# Side-chain requirements for a minibinder against a clostridial 8-oxo-dGTP diphosphatase

A binder at this site on 8-oxo-dGTP diphosphatase from Clostridia has to cover nonpolar side chains while accommodating the acidic and basic groups around them. The surface spans β-strands and a neighboring helix, and it includes backbone groups available for hydrogen bonding. All structures and binding effects described here come from computational prediction rather than laboratory testing.

Target sequence: MKKEVFVSAGLIFENGKVFATRRGACKYPYVAHKYEFPGGKIERGESAQDCVKRELKEELDMDVKVGSLFAVERFEYPDFIINLSVYECERLSDFTLKEHEECAFFSPSELNESEFAPADKEILATIKRVFGE

Starting binder, 77 residues: MYEKDLEELIKVLQKFEKGDVSKKQVKKYDRLLRKLFKNKNEEAIKRLEELMKENGITRSFAYAVMDQVYRVIKESQ

In silico complex, binder last:
Amino acid sequence: MKKEVFVSAGLIFENGKVFATRRGACKYPYVAHKYEFPGGKIERGESAQDCVKRELKEELDMDVKVGSLFAVERFEYPDFIINLSVYECERLSDFTLKEHEECAFFSPSELNESEFAPADKEILATIKRVFGE
Amino acid sequence: MYEKDLEELIKVLQKFEKGDVSKKQVKKYDRLLRKLFKNKNEEAIKRLEELMKENGITRSFAYAVMDQVYRVIKESQ
Repeated sequence: MKKEVFVSAGLIFENGKVFATRRGACKYPYVAHKYEFPGGKIERGESAQDCVKRELKEELDMDVKVGSLFAVERFEYPDFIINLSVYECERLSDFTLKEHEECAFFSPSELNESEFAPADKEILATIKRVFGE
Repeated sequence: MYEKDLEELIKVLQKFEKGDVSKKQVKKYDRLLRKLFKNKNEEAIKRLEELMKENGITRSFAYAVMDQVYRVIKESQ
């Protein structure tokens, strides 16, 4: 039976663009060096919203106001199943990359599935539908 | 019929919006989506859209839910 993880991430949309961070090297080649939305594993006793707030502070030194749920996605990777919830966030501070190798702001038309983690495919489609022109 | 299952789906969506994305809720969501929509049912689709609006499901999340509905339909063909 494949391991399941529960992850929450923040979707920051500013000036017509969404914020994403790029993973560095890791043991799972299918997500190494791919863009994703910043976030992490939900801890025991923690709401998904509190998880987003904590992880963005830890990973980016970024303060956010967590808003509405944007998407819930369940995706099967070769080594595990990810259960991803994504919340719209308002960025309240500057930020610094602490863990990721790169970050960028993308317009909806710039979002390329091949550059993103596979679990984000449907979330990218929804972003284009909701925020695209 | 499908009205009861749609009401249960709305309750799961509301729990998700409150941050309850537990394994129990996610599995119930997947089961309900597949039960309701593996056979394309235009009336159930329309009714889900109405219920999401009536129950205050945010517009952006409603779009994500509908994308998953159409994914289930596509997978069943």

The binder approaches through helices 1, 2 and 4 and a loop. Each candidate is made from the incumbent, the best design so far, and compared with it. Edits always refer to binder residues.

## Helix 1 and the target's strands

If we introduce F16M in helix 1, we see much tighter predicted binding. F16 packs against target V72 and makes a backbone hydrogen bond to target Y87, while methionine keeps only the V72 contact. Binder V26 and D30 gain contacts with target V72 and R74, respectively, and binder E17 and S60 lose hydrogen bonds. A flexible side chain may let helix 2 settle against the strands more easily than a rigid ring does. This candidate becomes the incumbent.

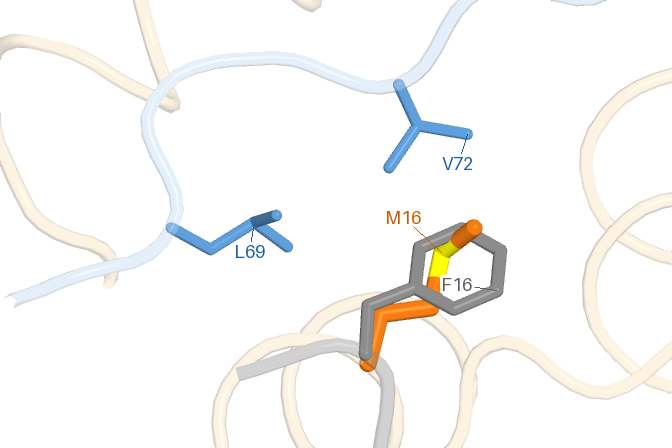
F16M beside target L69 and V72, with the old side chain in gray, the new one in orange and target residues in blue. These views use one predicted model apiece and draw its polar contacts as dashes; some don't hold up in repeat predictions, and the text doesn't count them.

## Helix 4 and the surrounding surface

What Y63K in helix 4 does to predicted binding is weaken it. Both side chains touch target V130, so the contacts do not explain the loss, although lysine offers less nonpolar surface than a ring. Y63 stays.

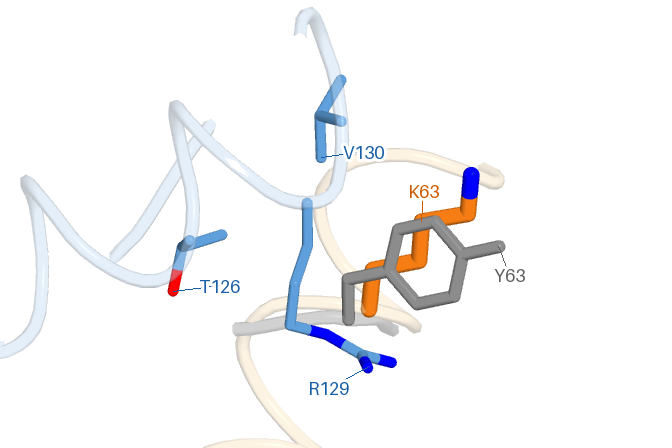
Y63K with target T126, R129 and V130.

Predicted affinity following S60R, also in helix 4, turns out higher. Serine lies against target F70 and V130. Arginine retains both, reaches target F131 and forms a salt bridge with target E88. Its long aliphatic stem and charged tip appear well matched to a nonpolar patch bordered by an acid. R60 joins M16 in the incumbent.

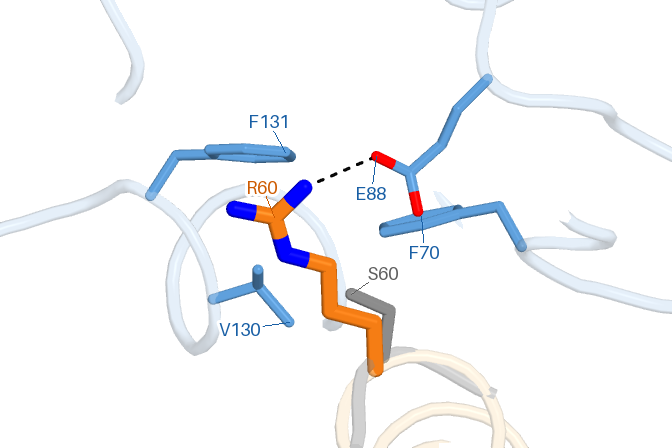
S60R with target F70, E88, V130 and F131.

With Q68K further along helix 4, we see looser modelled binding. A hydrogen bond to target E73 becomes a salt bridge, and binder R71 gains one with target E122, but binder D67 loses its hydrogen bond to the backbone of target T126. The new ion pairs may not repay the cost of taking lysine's charge out of water. Q68 is retained.

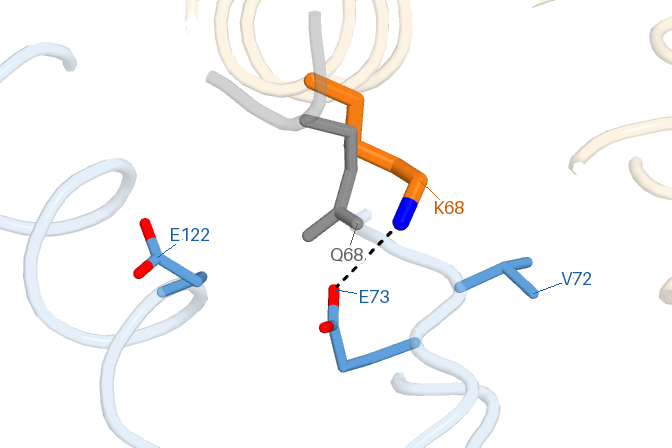
Q68K with target V72, E73 and E122.

The joint effect of Y29F in helix 2 and Y63L in helix 4 is to weaken predicted binding. Leucine preserves the tyrosine's contacts with target R129 and V130, whereas F29 no longer rests steadily on target V72. Binder V26, K27 and D30 also lose contacts with the strands. This suggests that helix 2 loosens, but the two edits cannot be separated, and neither is kept.

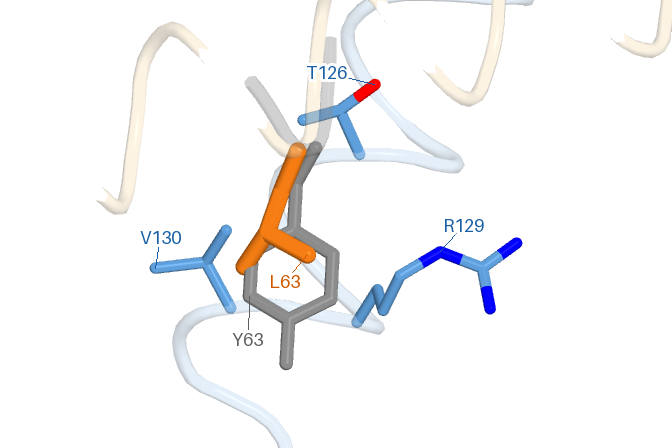
Y63L with target T126, R129 and V130.

Computed affinity after A64I, in the middle of helix 4's contact face, is far lower. Alanine sits against target A71, and with isoleucine the model finds no reliable bound arrangement. The likely reason is that a branched side chain does not fit where the helix runs close to the strand. A64 stays.

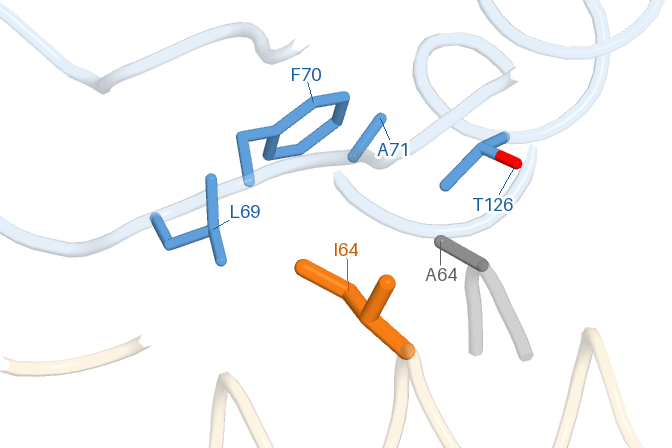
A64I with target L69, F70, A71 and T126.

If we introduce Y63D, we see looser predicted binding. Aspartate still touches target R129 and V130 and adds a salt bridge and a backbone hydrogen bond to R129. However, binder D67 loses its packing on R129 and its bond to the target T126 backbone, and binder Y29 leaves target V72. The added polar contacts seem a poor exchange for the ring, and the edit is dropped.

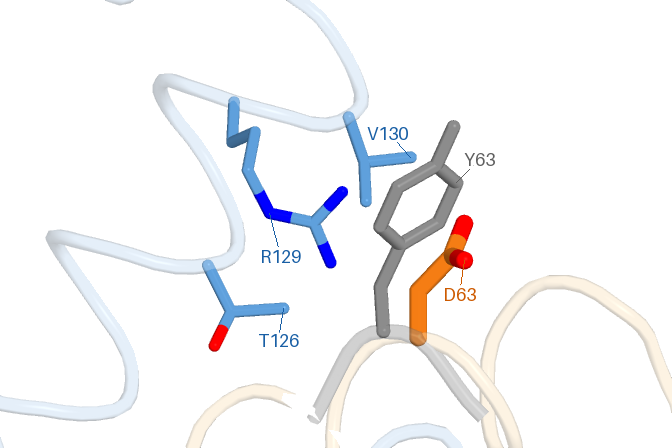
Y63D with target T126, R129 and V130.

What Y63N does to modelled binding is weaken it sharply. Asparagine also keeps the contacts with target R129 and V130 and adds the backbone hydrogen bond, while binder D67 suffers the same losses. It lacks both tyrosine's broad surface and aspartate's compensating salt bridge, which may account for the larger penalty. Y63 remains.

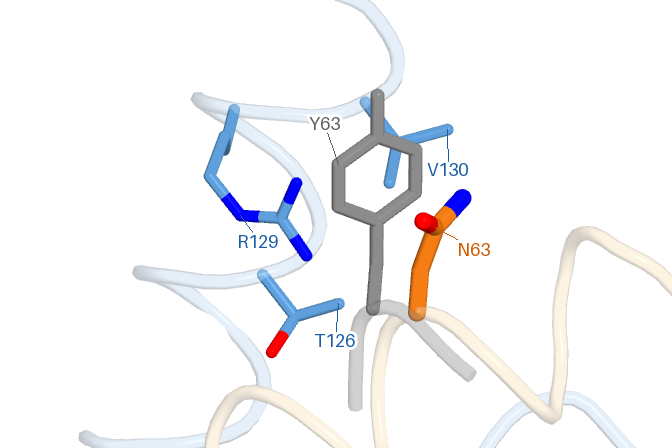
Y63N with target T126, R129 and V130.

Predicted affinity following F61W in helix 4 turns out much lower. Both rings contact target L69, A71 and V72, but with tryptophan, binder K27 and D30 leave target R74 and binder D67 loses its bond to the target T126 backbone. The larger ring plausibly shifts the helices out of position. F61 is retained.

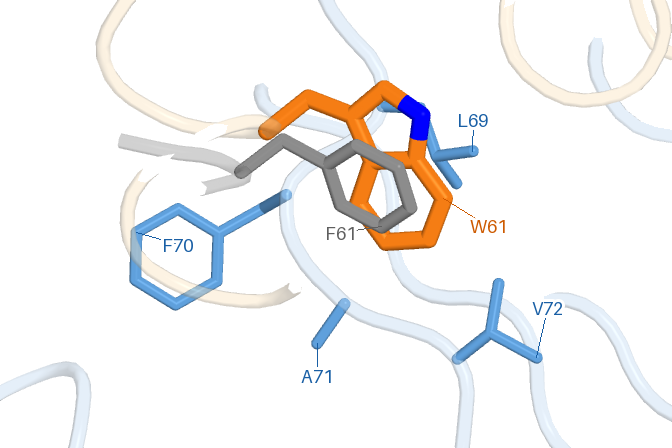
F61W with target L69, F70, A71 and V72.

With A64S, we see essentially steady predicted binding. Serine keeps the contact with target A71, touches target T126 and hydrogen-bonds to the backbone of target F70, while binder D67 stops packing on target R129. Serine appears small enough to fit, although its hydroxyl brings no net benefit. The incumbent keeps alanine.

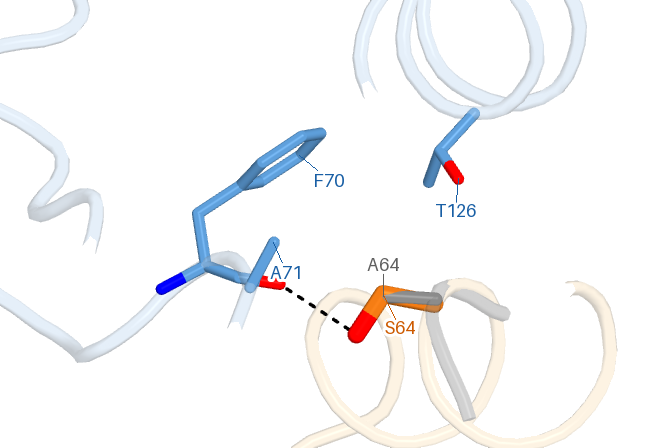
A64S with target F70, A71 and T126.

F61K weakens modelled binding severely. Phenylalanine covers target L69, A71 and V72, whereas the lysine candidate has no dependable placement on the target. A charge is probably costly to bury against this nonpolar patch, and the edit is discarded.

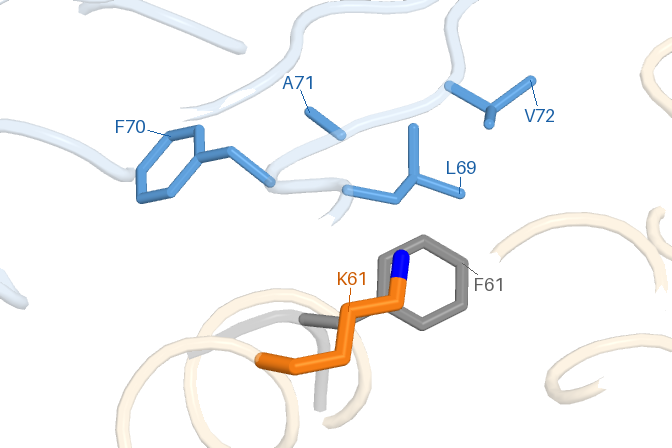
F61K with target L69, F70, A71 and V72.

## Helix 2 and its neighbors along the strands

Predicted affinity following E17W in helix 1 together with K27T in helix 2 is lower. E17 only grazes target L69, while tryptophan packs against target S68 and L69. K27 forms a salt bridge with target E4 and lies against the like-charged target R74, but threonine hardly reaches either. Binder D67 also loses contacts. The missing salt bridge may outweigh the new packing, though neither edit is tested alone. Both are dropped.

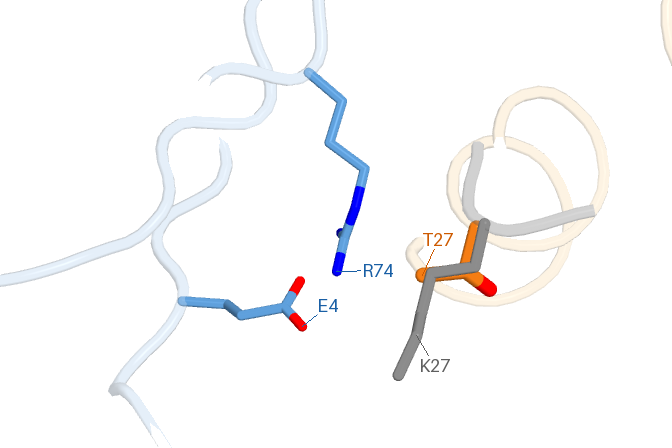
K27T with target E4 and R74.

If we introduce V26I and Y29R, both in helix 2, we see tighter predicted binding. Isoleucine keeps valine's contacts with target V72 and N83 and extends to target R74. Arginine replaces tyrosine's packing on V72 with a hydrogen bond to that residue's backbone, and binder Q68 gains such a bond too. The salt bridge to target E4 passes from binder K27 to K23, while binder D30 leaves R74 and F61 leaves V72. Fuller packing and backbone bonding could both contribute, so the credit belongs to the pair. Both edits enter the incumbent.

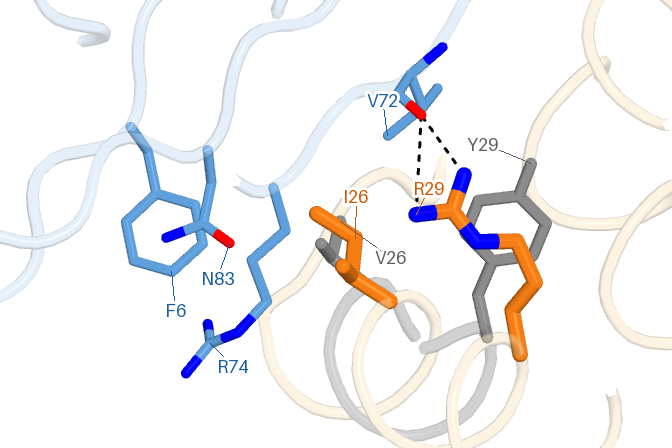
V26I and Y29R with target F6, V72, R74 and N83.

The effect of R29W in helix 2 with R71Y in helix 4 is to weaken predicted binding greatly. Tryptophan packs on target V72 and E73 but gives up the backbone hydrogen bond. Tyrosine still touches target E122 but cannot form arginine's salt bridges with E73 and E122. Removing positive charge beside these acids is a plausible cause, although each edit's share is unknown. Both arginines stay.

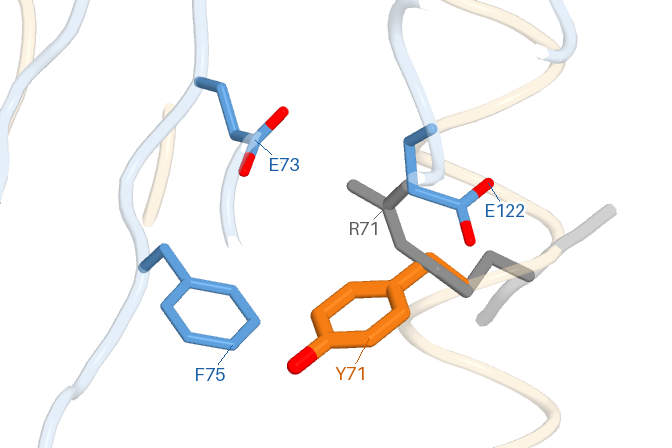
R71Y with target E73, F75 and E122.

Computed affinity after R29A alone turns out far lower, and no trustworthy complex emerges. Alanine cannot reproduce arginine's hydrogen bond to the target V72 backbone and leaves much less side chain to fill the space. Either loss could matter, so R29 is retained without its hydrogen bond being established as the cause.

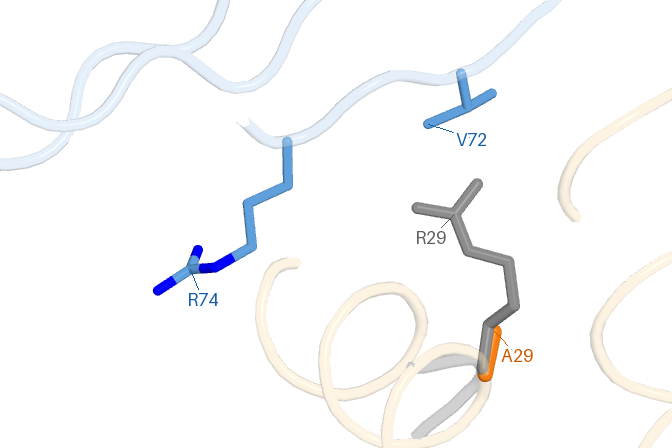
R29A, laid onto the earlier design's pose, with target V72 and R74.

## The polar rim and the helix–strand contact

With D67W in helix 4, we see about the same predicted binding. Aspartate hydrogen-bonds to target T126 and forms a salt bridge with target R129. Tryptophan instead hydrogen-bonds to target E122 and packs against target A125 and R129. The polar and aromatic arrangements appear to be roughly equivalent, and the incumbent keeps D67.

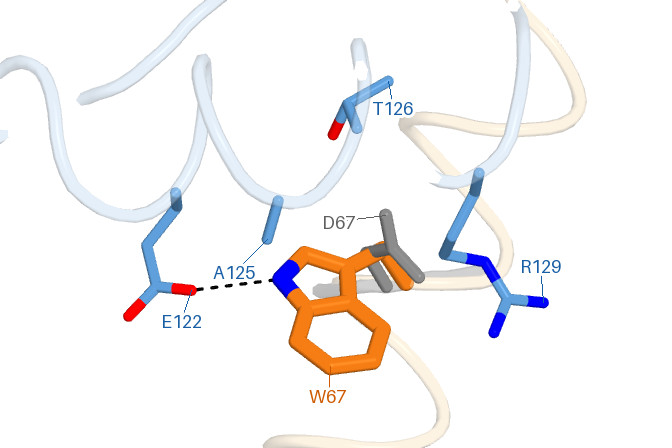
D67W with target E122, A125, T126 and R129.

Together, E17Q in helix 1 and K27H in helix 2 leave modelled binding about as it is. Glutamine, like glutamate, makes only glancing contact with target L69. Histidine keeps lysine's packing on target R74, relieves the closeness of like charges and hydrogen-bonds to target E4 and R74. These apparently favorable changes bring no net gain for the pair, and neither edit is carried forward.

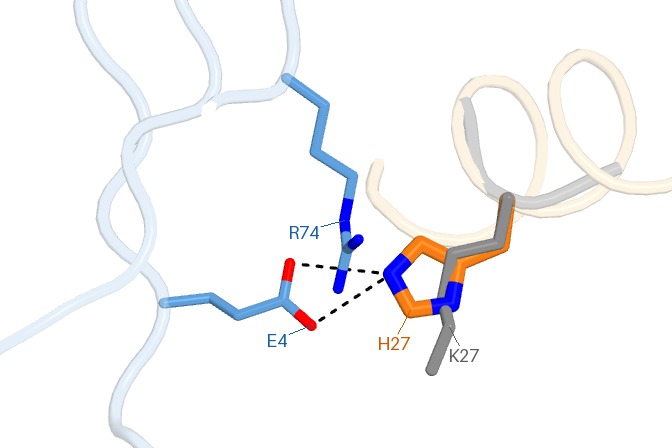
K27H with target E4 and R74.

Predicted affinity following A64L in helix 4 turns out much lower. Alanine's close contact with target A71 gives way to a complex the model cannot place with confidence. Since leucine behaves like isoleucine while serine is tolerated, size is the likely constraint. A64 stays.

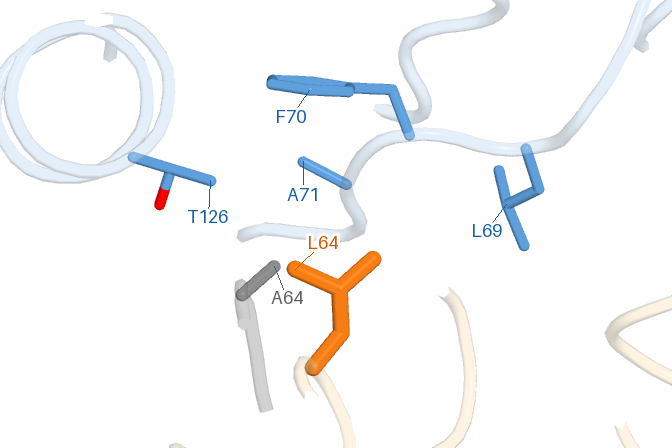
A64L with target L69, F70, A71 and T126.

## What the target asks of a binder

The best design carries F16M, V26I, Y29R and S60R. It is predicted to bind much more tightly than the starting design, through a confidently modelled interface.

Its sequence: MYEKDLEELIKVLQKMEKGDVSKKQIKKRDRLLRKLFKNKNEEAIKRLEELMKENGITRRFAYAVMDQVYRVIKESQ

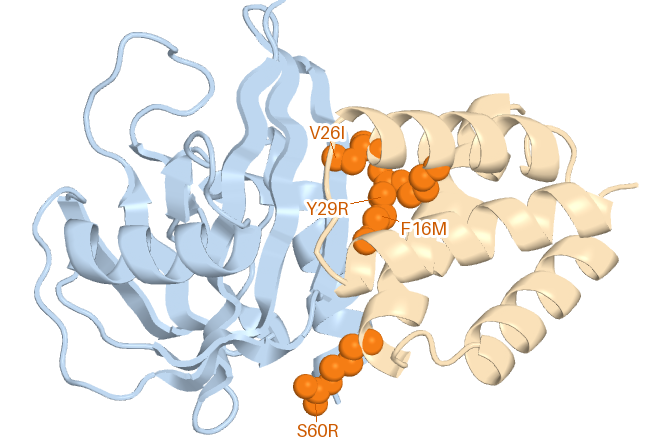
The whole final complex, with the target in pale blue, the binder in pale orange and side chains that differ from the start as orange spheres.

The predictions favor a closely fitted nonpolar center on target L69, A71 and V72. This means methionine over phenylalanine at binder position 16, phenylalanine at 61, and alanine or serine at 64. Tryptophan or lysine at 61 and leucine or isoleucine at 64 are strongly disfavored. Along the strands, binder I26 and R29 are favored as a pair, providing packing and a hydrogen bond to the target V72 backbone, and shortening R29 to alanine is costly.

Around that center, the predictions favor arginine at binder position 60, spanning target F70, V130 and F131 to reach E88. They also favor tyrosine over lysine, aspartate or asparagine at 63, against target R129 and V130, and glutamine over lysine at 68. Binder R71 complements target E73 and E122, although its contribution is not isolated. There is more latitude at 67, which accepts aspartate or tryptophan, and at 17 and 27, which tolerate glutamine and histidine together. An added salt bridge or hydrogen bond does not by itself predict tighter binding, particularly when neighboring contacts are lost with it.